How can a binder satisfy charged side chains while covering the nonpolar ones right beside them? That is the problem at this site on a zinc finger CGNR domain-containing protein from Actinomycetes, where helices and loops place glutamate, aspartate and arginine among leucine, proline and tryptophan. The binder is a nanobody. All structures and binding effects here are computed predictions, and none was measured.

Target sequence: MTTPIEVMPVAELVDLVNRWGTLPSELDGRRPAAGDHPLRALADELHPVFAASDDGTRATLVTGLLKAAGVRPALADRGGALHDSWTVEDPDQSARASAALTLRHHLAEHPGRIGVCADQQCADVYVDASPAGRRRFCCITCQNRSRAAAFRRRKQMG

Starting nanobody: EVQLVESGGGLVQPGGSLRLSCAASGRSIRTLVMAWYRQAPGKGRELVAGIVYSIFKDYADSVKGRFTISRDNAKNTLYLQMNSLRPEDTAVYYCAAEDLDNFGDDFEDLINADYWGQGTLVTVSS

Predicted complex (target, then binder):
């Protein structure tokens, strides 16, 4: 028996990674969730996709997650209309499958539009919805901190 | 502060369907773990279904395959679609919510949740 996969909103995926991920939690000064917490485990599997330096690496990582989860393409008939569907055989893989499929769809439609905050005191991930695709920070606070540090480095060199 | 208001309960014949809604206010449901509980006459409250992030769902064995939990972040509303209703589904249905930071991966722990609605009565009778 196969289980249909629901794609999650990408904003929820970002919140999951930032709230539960080991690196985002540690750099924010929070204590990470207990070692075997399933949301932490998933968040830590996903963080490297955001952190990768190029979309080729992201494609390899996302493909690996899809394969590990056992994701299969399918067609669904809902009221006489066919539409794309995705399934897994192991329901314990549904969350990994959904997260990986969400990233697959997002990256295919919006290449290069994810990242990890460029501030050195932060490891939060982000989605870049800006018109030019030039976001490098998860928030304005991190952007301001990074610019202040860069200004100080230039003065020390001068 | 979160306020939860259930609606959609009523009288329905066995085999029928109802859709319950839980409208939340005060906070975005994106920051919450949520569940439906029910209390039949003379019994304690029991978990019916729970949800965190749109995709992490669990159901009581007695309702699997018949009930579907879902949420709509834009409407800030939790839903329970109840199909193939049976007389033993007769109960007051409650919406419960807790801070996402307090989720320990067991929806049964929401019996101790900080936020509850007042309940909506579902009666399944011929």
């Amino acid at each position: 028996m196969t289980t249909p996969i629901e794609v999650m909103p990408v904003a929820e995926l970002v919140d999951l990674v930032n709230r539960w991920g080991t690196l985002p939690s540690e750099l924010d000064g929070r204590r990470p969730a207990a070692g075997d917490h399933p949301l932490r485990a998933l968040a830590d599997e996903l963080h490297p996709v955001f952190a990768a330096s190029d979309d080729g690496t992201r494609a390899t990582l996302v493909t690996g997650l899809l394969k590990a989860a056992g994701v299969r393409p399918a067609l669904a008939d809902r009221g006489g209309a066919l539409h794309d569907s995705w399934t897994v055989e192991d329901p314990d893989q549904s969350a990994r499958a959904s997260a990986a499929l969400t990233l697959r769809h997002h990256l295919a439609e919006h290449p290069g539009r994810i990242g990890v905050c460029a501030d050195q005191q932060c490891a939060d991930v982000y989605v870049d919805a800006s018109p030019a695709g030039r976001r490098r920070f998860c928030c304005i606070t991190c952007q301001n901190r990074s610019r202040a540090a860069a200004f100080r480095r230039r003065k020390q060199m001068g | 502060e979160v306020q939860l208001v259930e609606s959609g309960g009523g009288l329905v014949q066995p085999g029928g369907s109802l859709r319950l809604s839980c409208a939340a206010s005060g906070r975005s449901i994106r920051t919450l773990v949520m569940a439906w509980y029910r209390q039949a006459p003379g019994k304690g409250r029991e978990l019916v279904a729970g949800i965190v992030y749109s995709i992490f769902k669990d159901y009581a064995d007695s309702v699997k395959g018949r009930f579907t939990i879902s949420r709509d972040n834009a409407k800030n509303t939790l839903y329970l679609q109840m199909n193939s209703l049976r007389p033993e589904d007769t109960a007051v249905y409650y919406c419960a919510a807790e801070d996402l930071d307090n989720f320990g991966d067991d929806f049964e722990d929401l019996i101790n949740a900080d936020y509850w609605g007042q309940g909506t009565l579902v009666t399944v009778s011929s």

Each variant is made from, and compared with, the reference, meaning the best design so far. Substitutions are always in the nanobody, and numbering is sequential along each chain.

What happens with S54T and L100I? S54, in CDR2, hydrogen-bonds to target E12, and L100, in CDR3, rests against target R19.

Result: Predicted binding is essentially unchanged, so the start remains the reference. Both new residues keep the old contacts, probably because their chemistry is so similar. Binder F56 trades target L16 and L42 for P38.

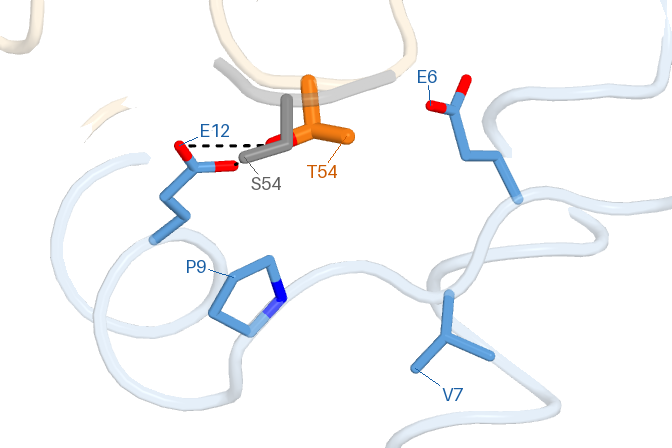
S54T near target E6, P9 and E12, with the old side chain gray, the new one orange and target residues blue. The close-ups each come from a single predicted structure, whose polar contacts are dashed; the description keeps to bonds found in a majority of the models.

How do F56E and N102G fare together? F56, in CDR2, lies against target L16, L39, L42 and A95, while N102 has no steady partner.

Result: The modelled interface deteriorates sharply, and the nanobody cannot be placed reliably. A carboxylate facing nonpolar residues is a plausible cause, though this pair does not separate the substitutions.

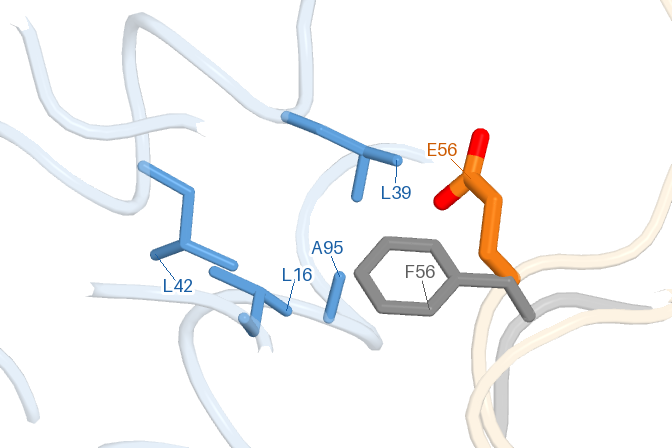
F56E with target L16, L39, L42 and A95.

What does Y53H do? In CDR2, Y53 contacts target E12, D15, L16 and L39 and hydrogen-bonds to D15 and W20.

Result: There is a large predicted loss, with no dependable binding geometry. Histidine is shorter and more polar, and probably cannot span the leucines while reaching the hydrogen-bond partners.

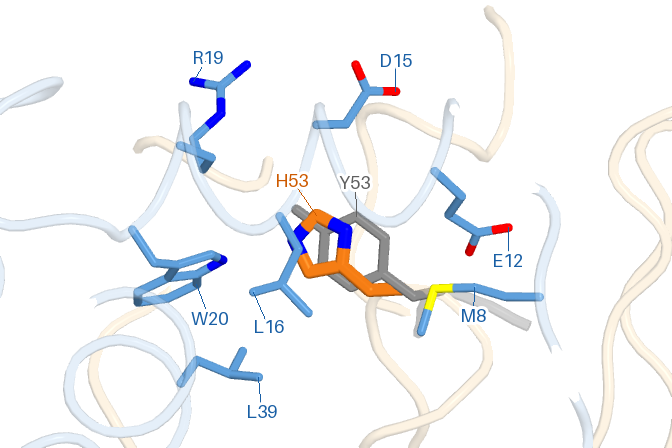
Y53H among target E12, D15, L16, W20 and L39.

What about F56E alone? It replaces the ring that meets target L16, L39, L42 and A95.

Result: Predicted binding is greatly reduced, and the bound position is uncertain. This substitution suffices without N102G, likely because burying a charge on a hydrophobic patch strips away its water without compensation.

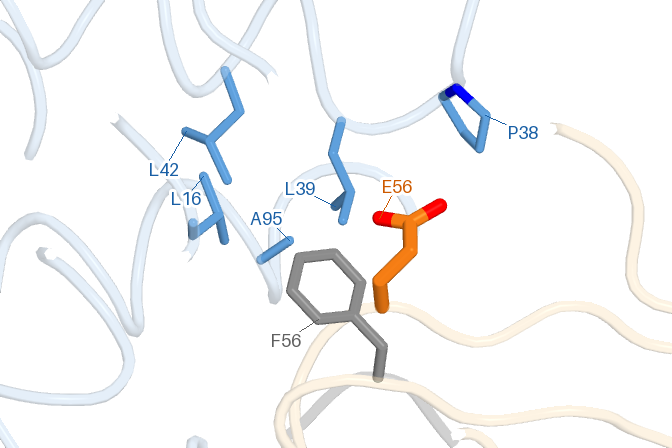
F56E beside target L16, P38, L39, L42 and A95.

What follows from Y53N with L100I? Y53 covers target L16 and L39 and bonds to D15 and W20, while L100 touches target R19.

Result: This variant is predicted to bind far more weakly, and no trustworthy complex emerges. Since L100I is tolerated alongside S54T, suspicion falls on Y53N. Asparagine can hydrogen-bond but lacks the ring's reach and surface.

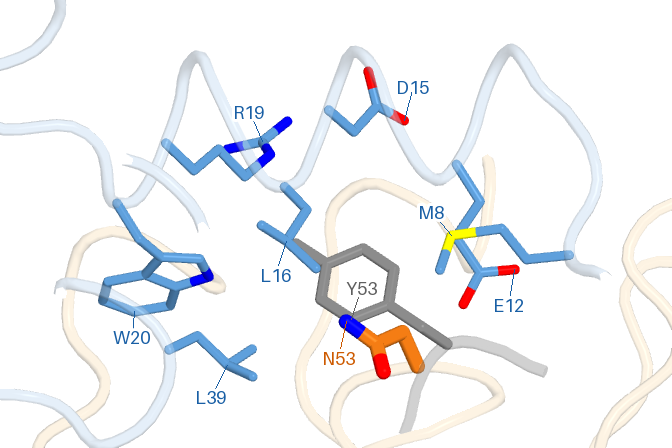
Y53N with target E12, D15, L16, W20 and L39.

How does S54T behave by itself? The serine hydrogen-bonds to target E12, partly through the backbone.

Result: Predicted binding stays about level. Threonine preserves the bonding, consistent with its retained hydroxyl, and binder I55 picks up target A95 without evident benefit.

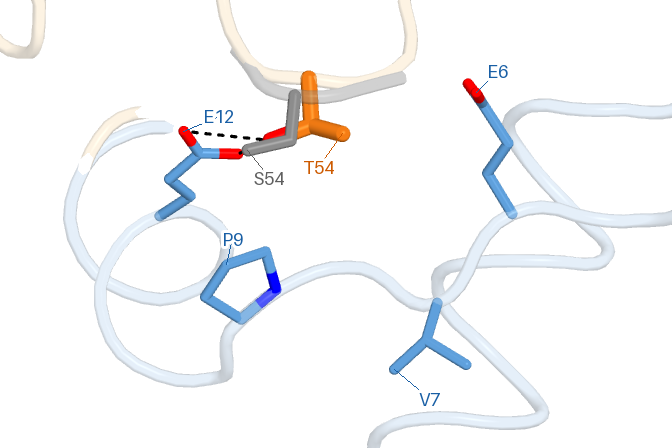
S54T beside target E6, V7, P9 and E12.

What is the effect of D101S and N102D? D101 forms a salt bridge with target R19, and N102 makes no lasting contact.

Result: There is no clear predicted gain or loss, and the start is still the reference. S101 hydrogen-bonds to R19, which may compensate for the salt bridge, while D102 finds no regular partner.

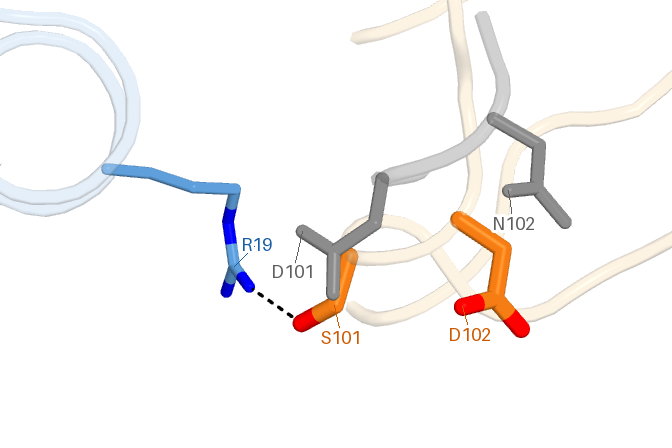
D101S and N102D with target R19.

What happens with R30S and D105G? Binder R30, in CDR1, has no consistent target contact, and D105, in CDR3, leans on target P38.

Result: The modelled interface improves, and both substitutions enter the reference. S30 grazes target E12, G105 makes a backbone hydrogen bond to target H37, and I55 reaches target A95. Glycine's flexibility may help CDR3 settle against the target loop, but either substitution could be responsible.

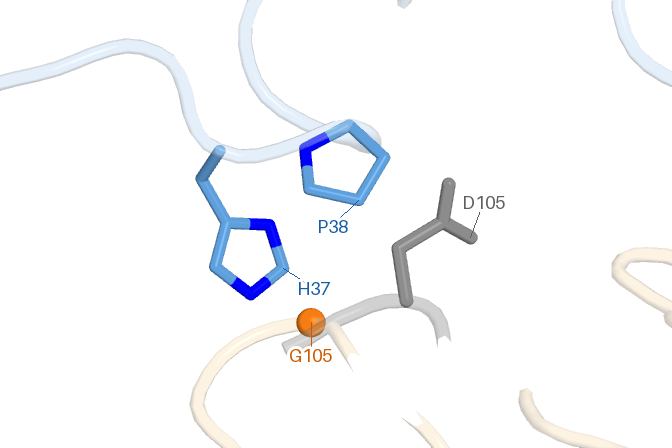
D105G beside target H37 and P38.

How does F56Y fare? In the current reference, F56 rests on target L39.

Result: The variant is predicted to bind more tightly and becomes the reference. Y56 extends across target H37, P38 and L39, suggesting that a hydroxyl-tipped ring suits this partly polar loop. The gain comes although binder Y53 and G104 lose hydrogen bonds to target W20 and H37, respectively, and binder K57 loses its salt bridge to target E6.

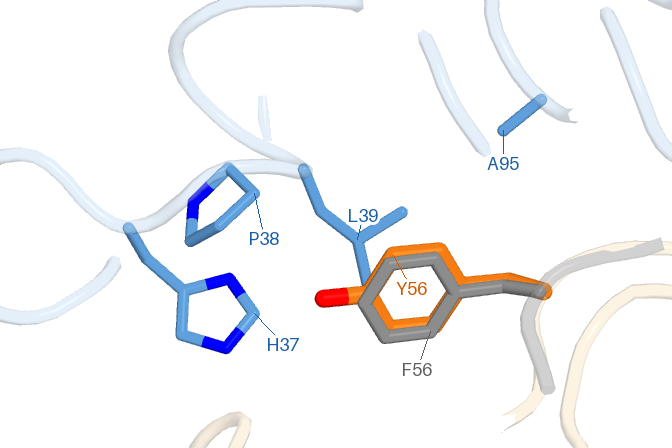
F56Y with target H37, P38, L39 and A95.

What do Y53H and Y56F do together? Y53 contacts target E12, L16, W20 and L39 and hydrogen-bonds to D15. Y56 lies along target H37, P38 and L39.

Result: Predicted binding falls steeply, leaving no reliable placement. Y56F undoes the preceding gain, but Y53H is probably the larger problem, since it alone disrupts the starting complex.

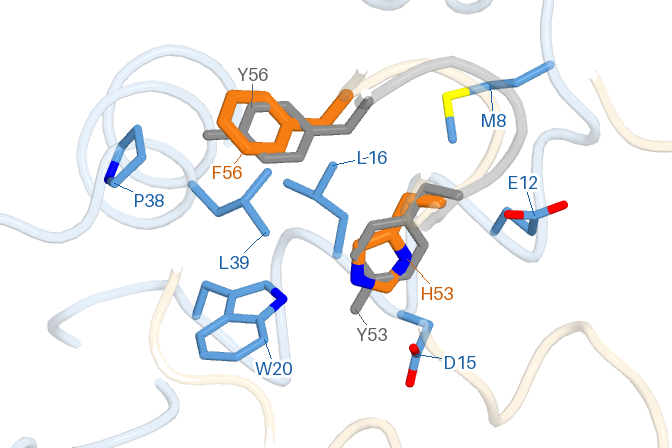
Y53H and Y56F among target D15, L16, W20, P38 and L39.

What about L100I with F103N? L100 meets target R19, and F103, also in CDR3, sits against target W20.

Result: The predicted loss is large. I100 keeps the R19 contact, whereas N103 only brushes W20. Lost aromatic packing is the likelier explanation, although F103N is not tested alone.

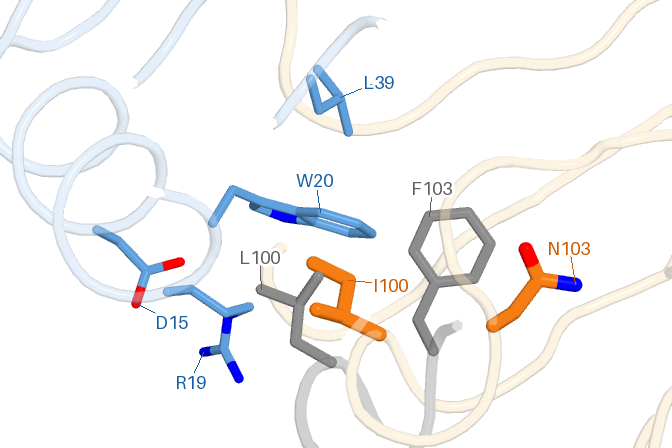
L100I and F103N near target D15, R19, W20 and L39.

What follows from S54G and F103W? S54 hydrogen-bonds to target E12, and F103 contacts target W20.

Result: Predicted binding is improved, and both substitutions are carried forward. W103 covers target L39 as well as W20. G54 gives up the hydrogen bonding and scarcely meets E12, while binder S30 settles against E12 and Y53 reaches target M8. The larger ring may bury more nonpolar surface, and glycine may let its neighbours adjust, but their contributions cannot be separated.

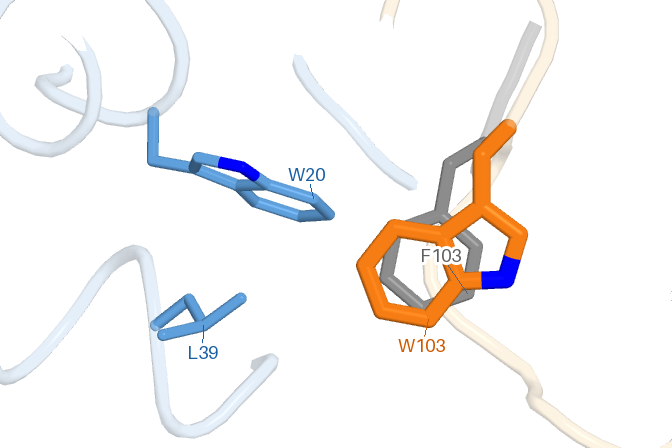
F103W with target W20 and L39.

How do Y56F and W103L fare? Y56 spans target H37, P38 and L39, and W103 bridges target W20 and L39.

Result: The modelled interface deteriorates greatly. F56 no longer reaches H37, and L103 keeps W20 but loses L39. Both smaller side chains cover less of the target, so both may contribute.

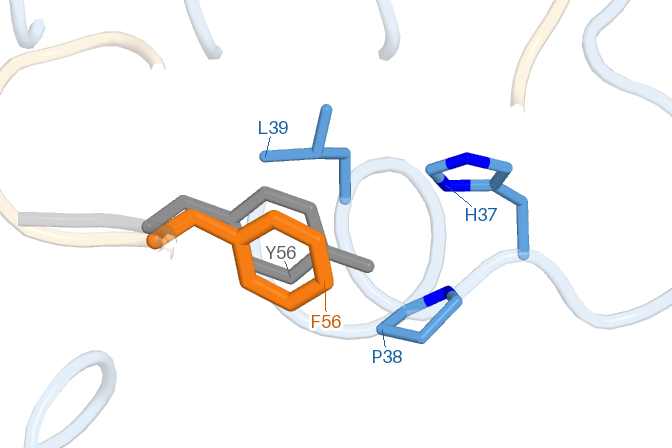
Y56F beside target H37, P38 and L39.

What is the effect of S28T and D101P? S28, in CDR1, has no stable contact, and D101 pairs with the charge of target R19.

Result: Predicted binding is about the same, and the reference stands. T28 remains unengaged, while P101 lies against R19. As with serine here, the salt bridge appears replaceable.

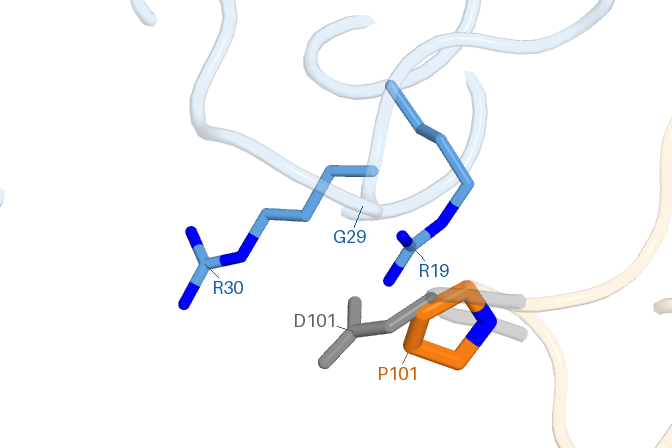
D101P with target R19, G29 and R30.

What happens with L100E and G105D? L100 rests on target R19, and G105 has a backbone hydrogen bond to target H37.

Result: Much weaker binding is predicted, with no well-defined complex. Glutamate might seem a natural partner for arginine, but leucine may instead be covering its nonpolar stem. G105D also reverses part of an earlier gain, so the cause remains open.

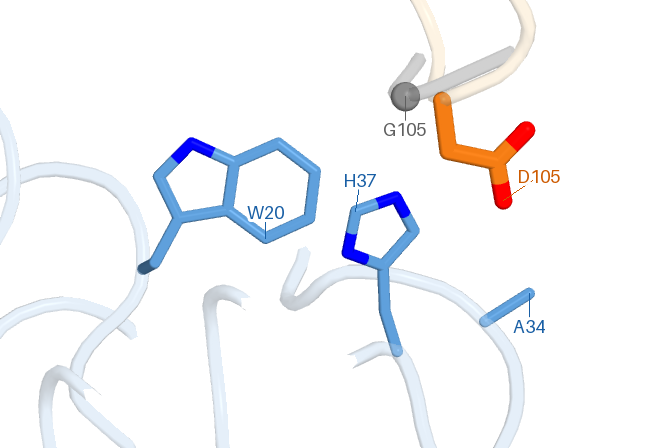
G105D near target W20, A34 and H37.

What does Y56S do? The tyrosine covers target H37, P38 and L39.

Result: Predicted binding is reduced. S56 makes only glancing contact with L39, suggesting that a hydroxyl is of little use here without the ring that carries it.

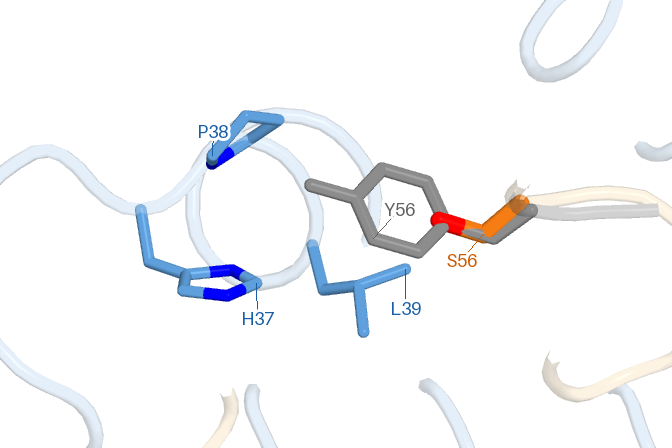
Y56S with target H37, P38 and L39.

The best design overall carries R30S, S54G, F56Y, F103W and D105G. Its interface is modelled with confidence and represents a large predicted gain over the start.

Final nanobody: EVQLVESGGGLVQPGGSLRLSCAASGRSISTLVMAWYRQAPGKGRELVAGIVYGIYKDYADSVKGRFTISRDNAKNTLYLQMNSLRPEDTAVYYCAAEDLDNWGGDFEDLINADYWGQGTLVTVSS

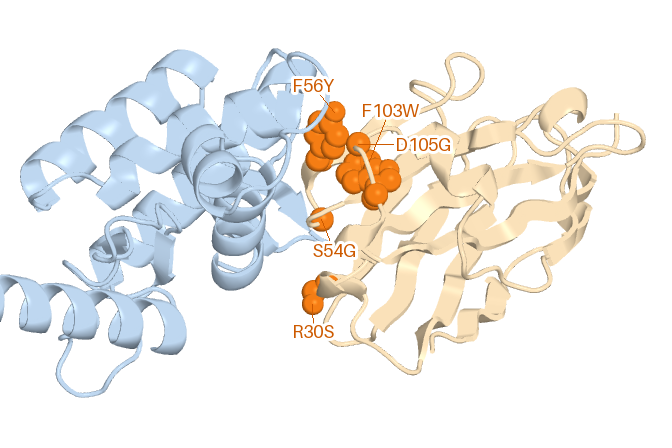
The final complex, with the target pale blue, the nanobody pale orange and side chains that differ from the start as orange spheres.

For this target, the predictions favor aromatic side chains gathered around its L39. At binder position 53, tyrosine also covers target L16 and W20 and hydrogen-bonds to D15. At 56, tyrosine follows the target's H37–L39 loop and outperforms phenylalanine. At 103, a large ring suits target W20, with tryptophan preferred in combination with glycine at 54.

Around this core, the favored design has serine at 30 with glycine at 105, whose backbone bonding engages target H37. Nonpolar binder residues I55 and L100 meet target M8 and R19, respectively, while framework residues R71 and N73 supply polar partners for target E12. Binder positions 54 and 101 tolerate the alternatives tried. The predictions argue against histidine or asparagine at 53 and glutamate or serine at 56 and, less certainly because the substitutions come in pairs, against nonaromatic residues at 103 and acidic ones at 100 and 105.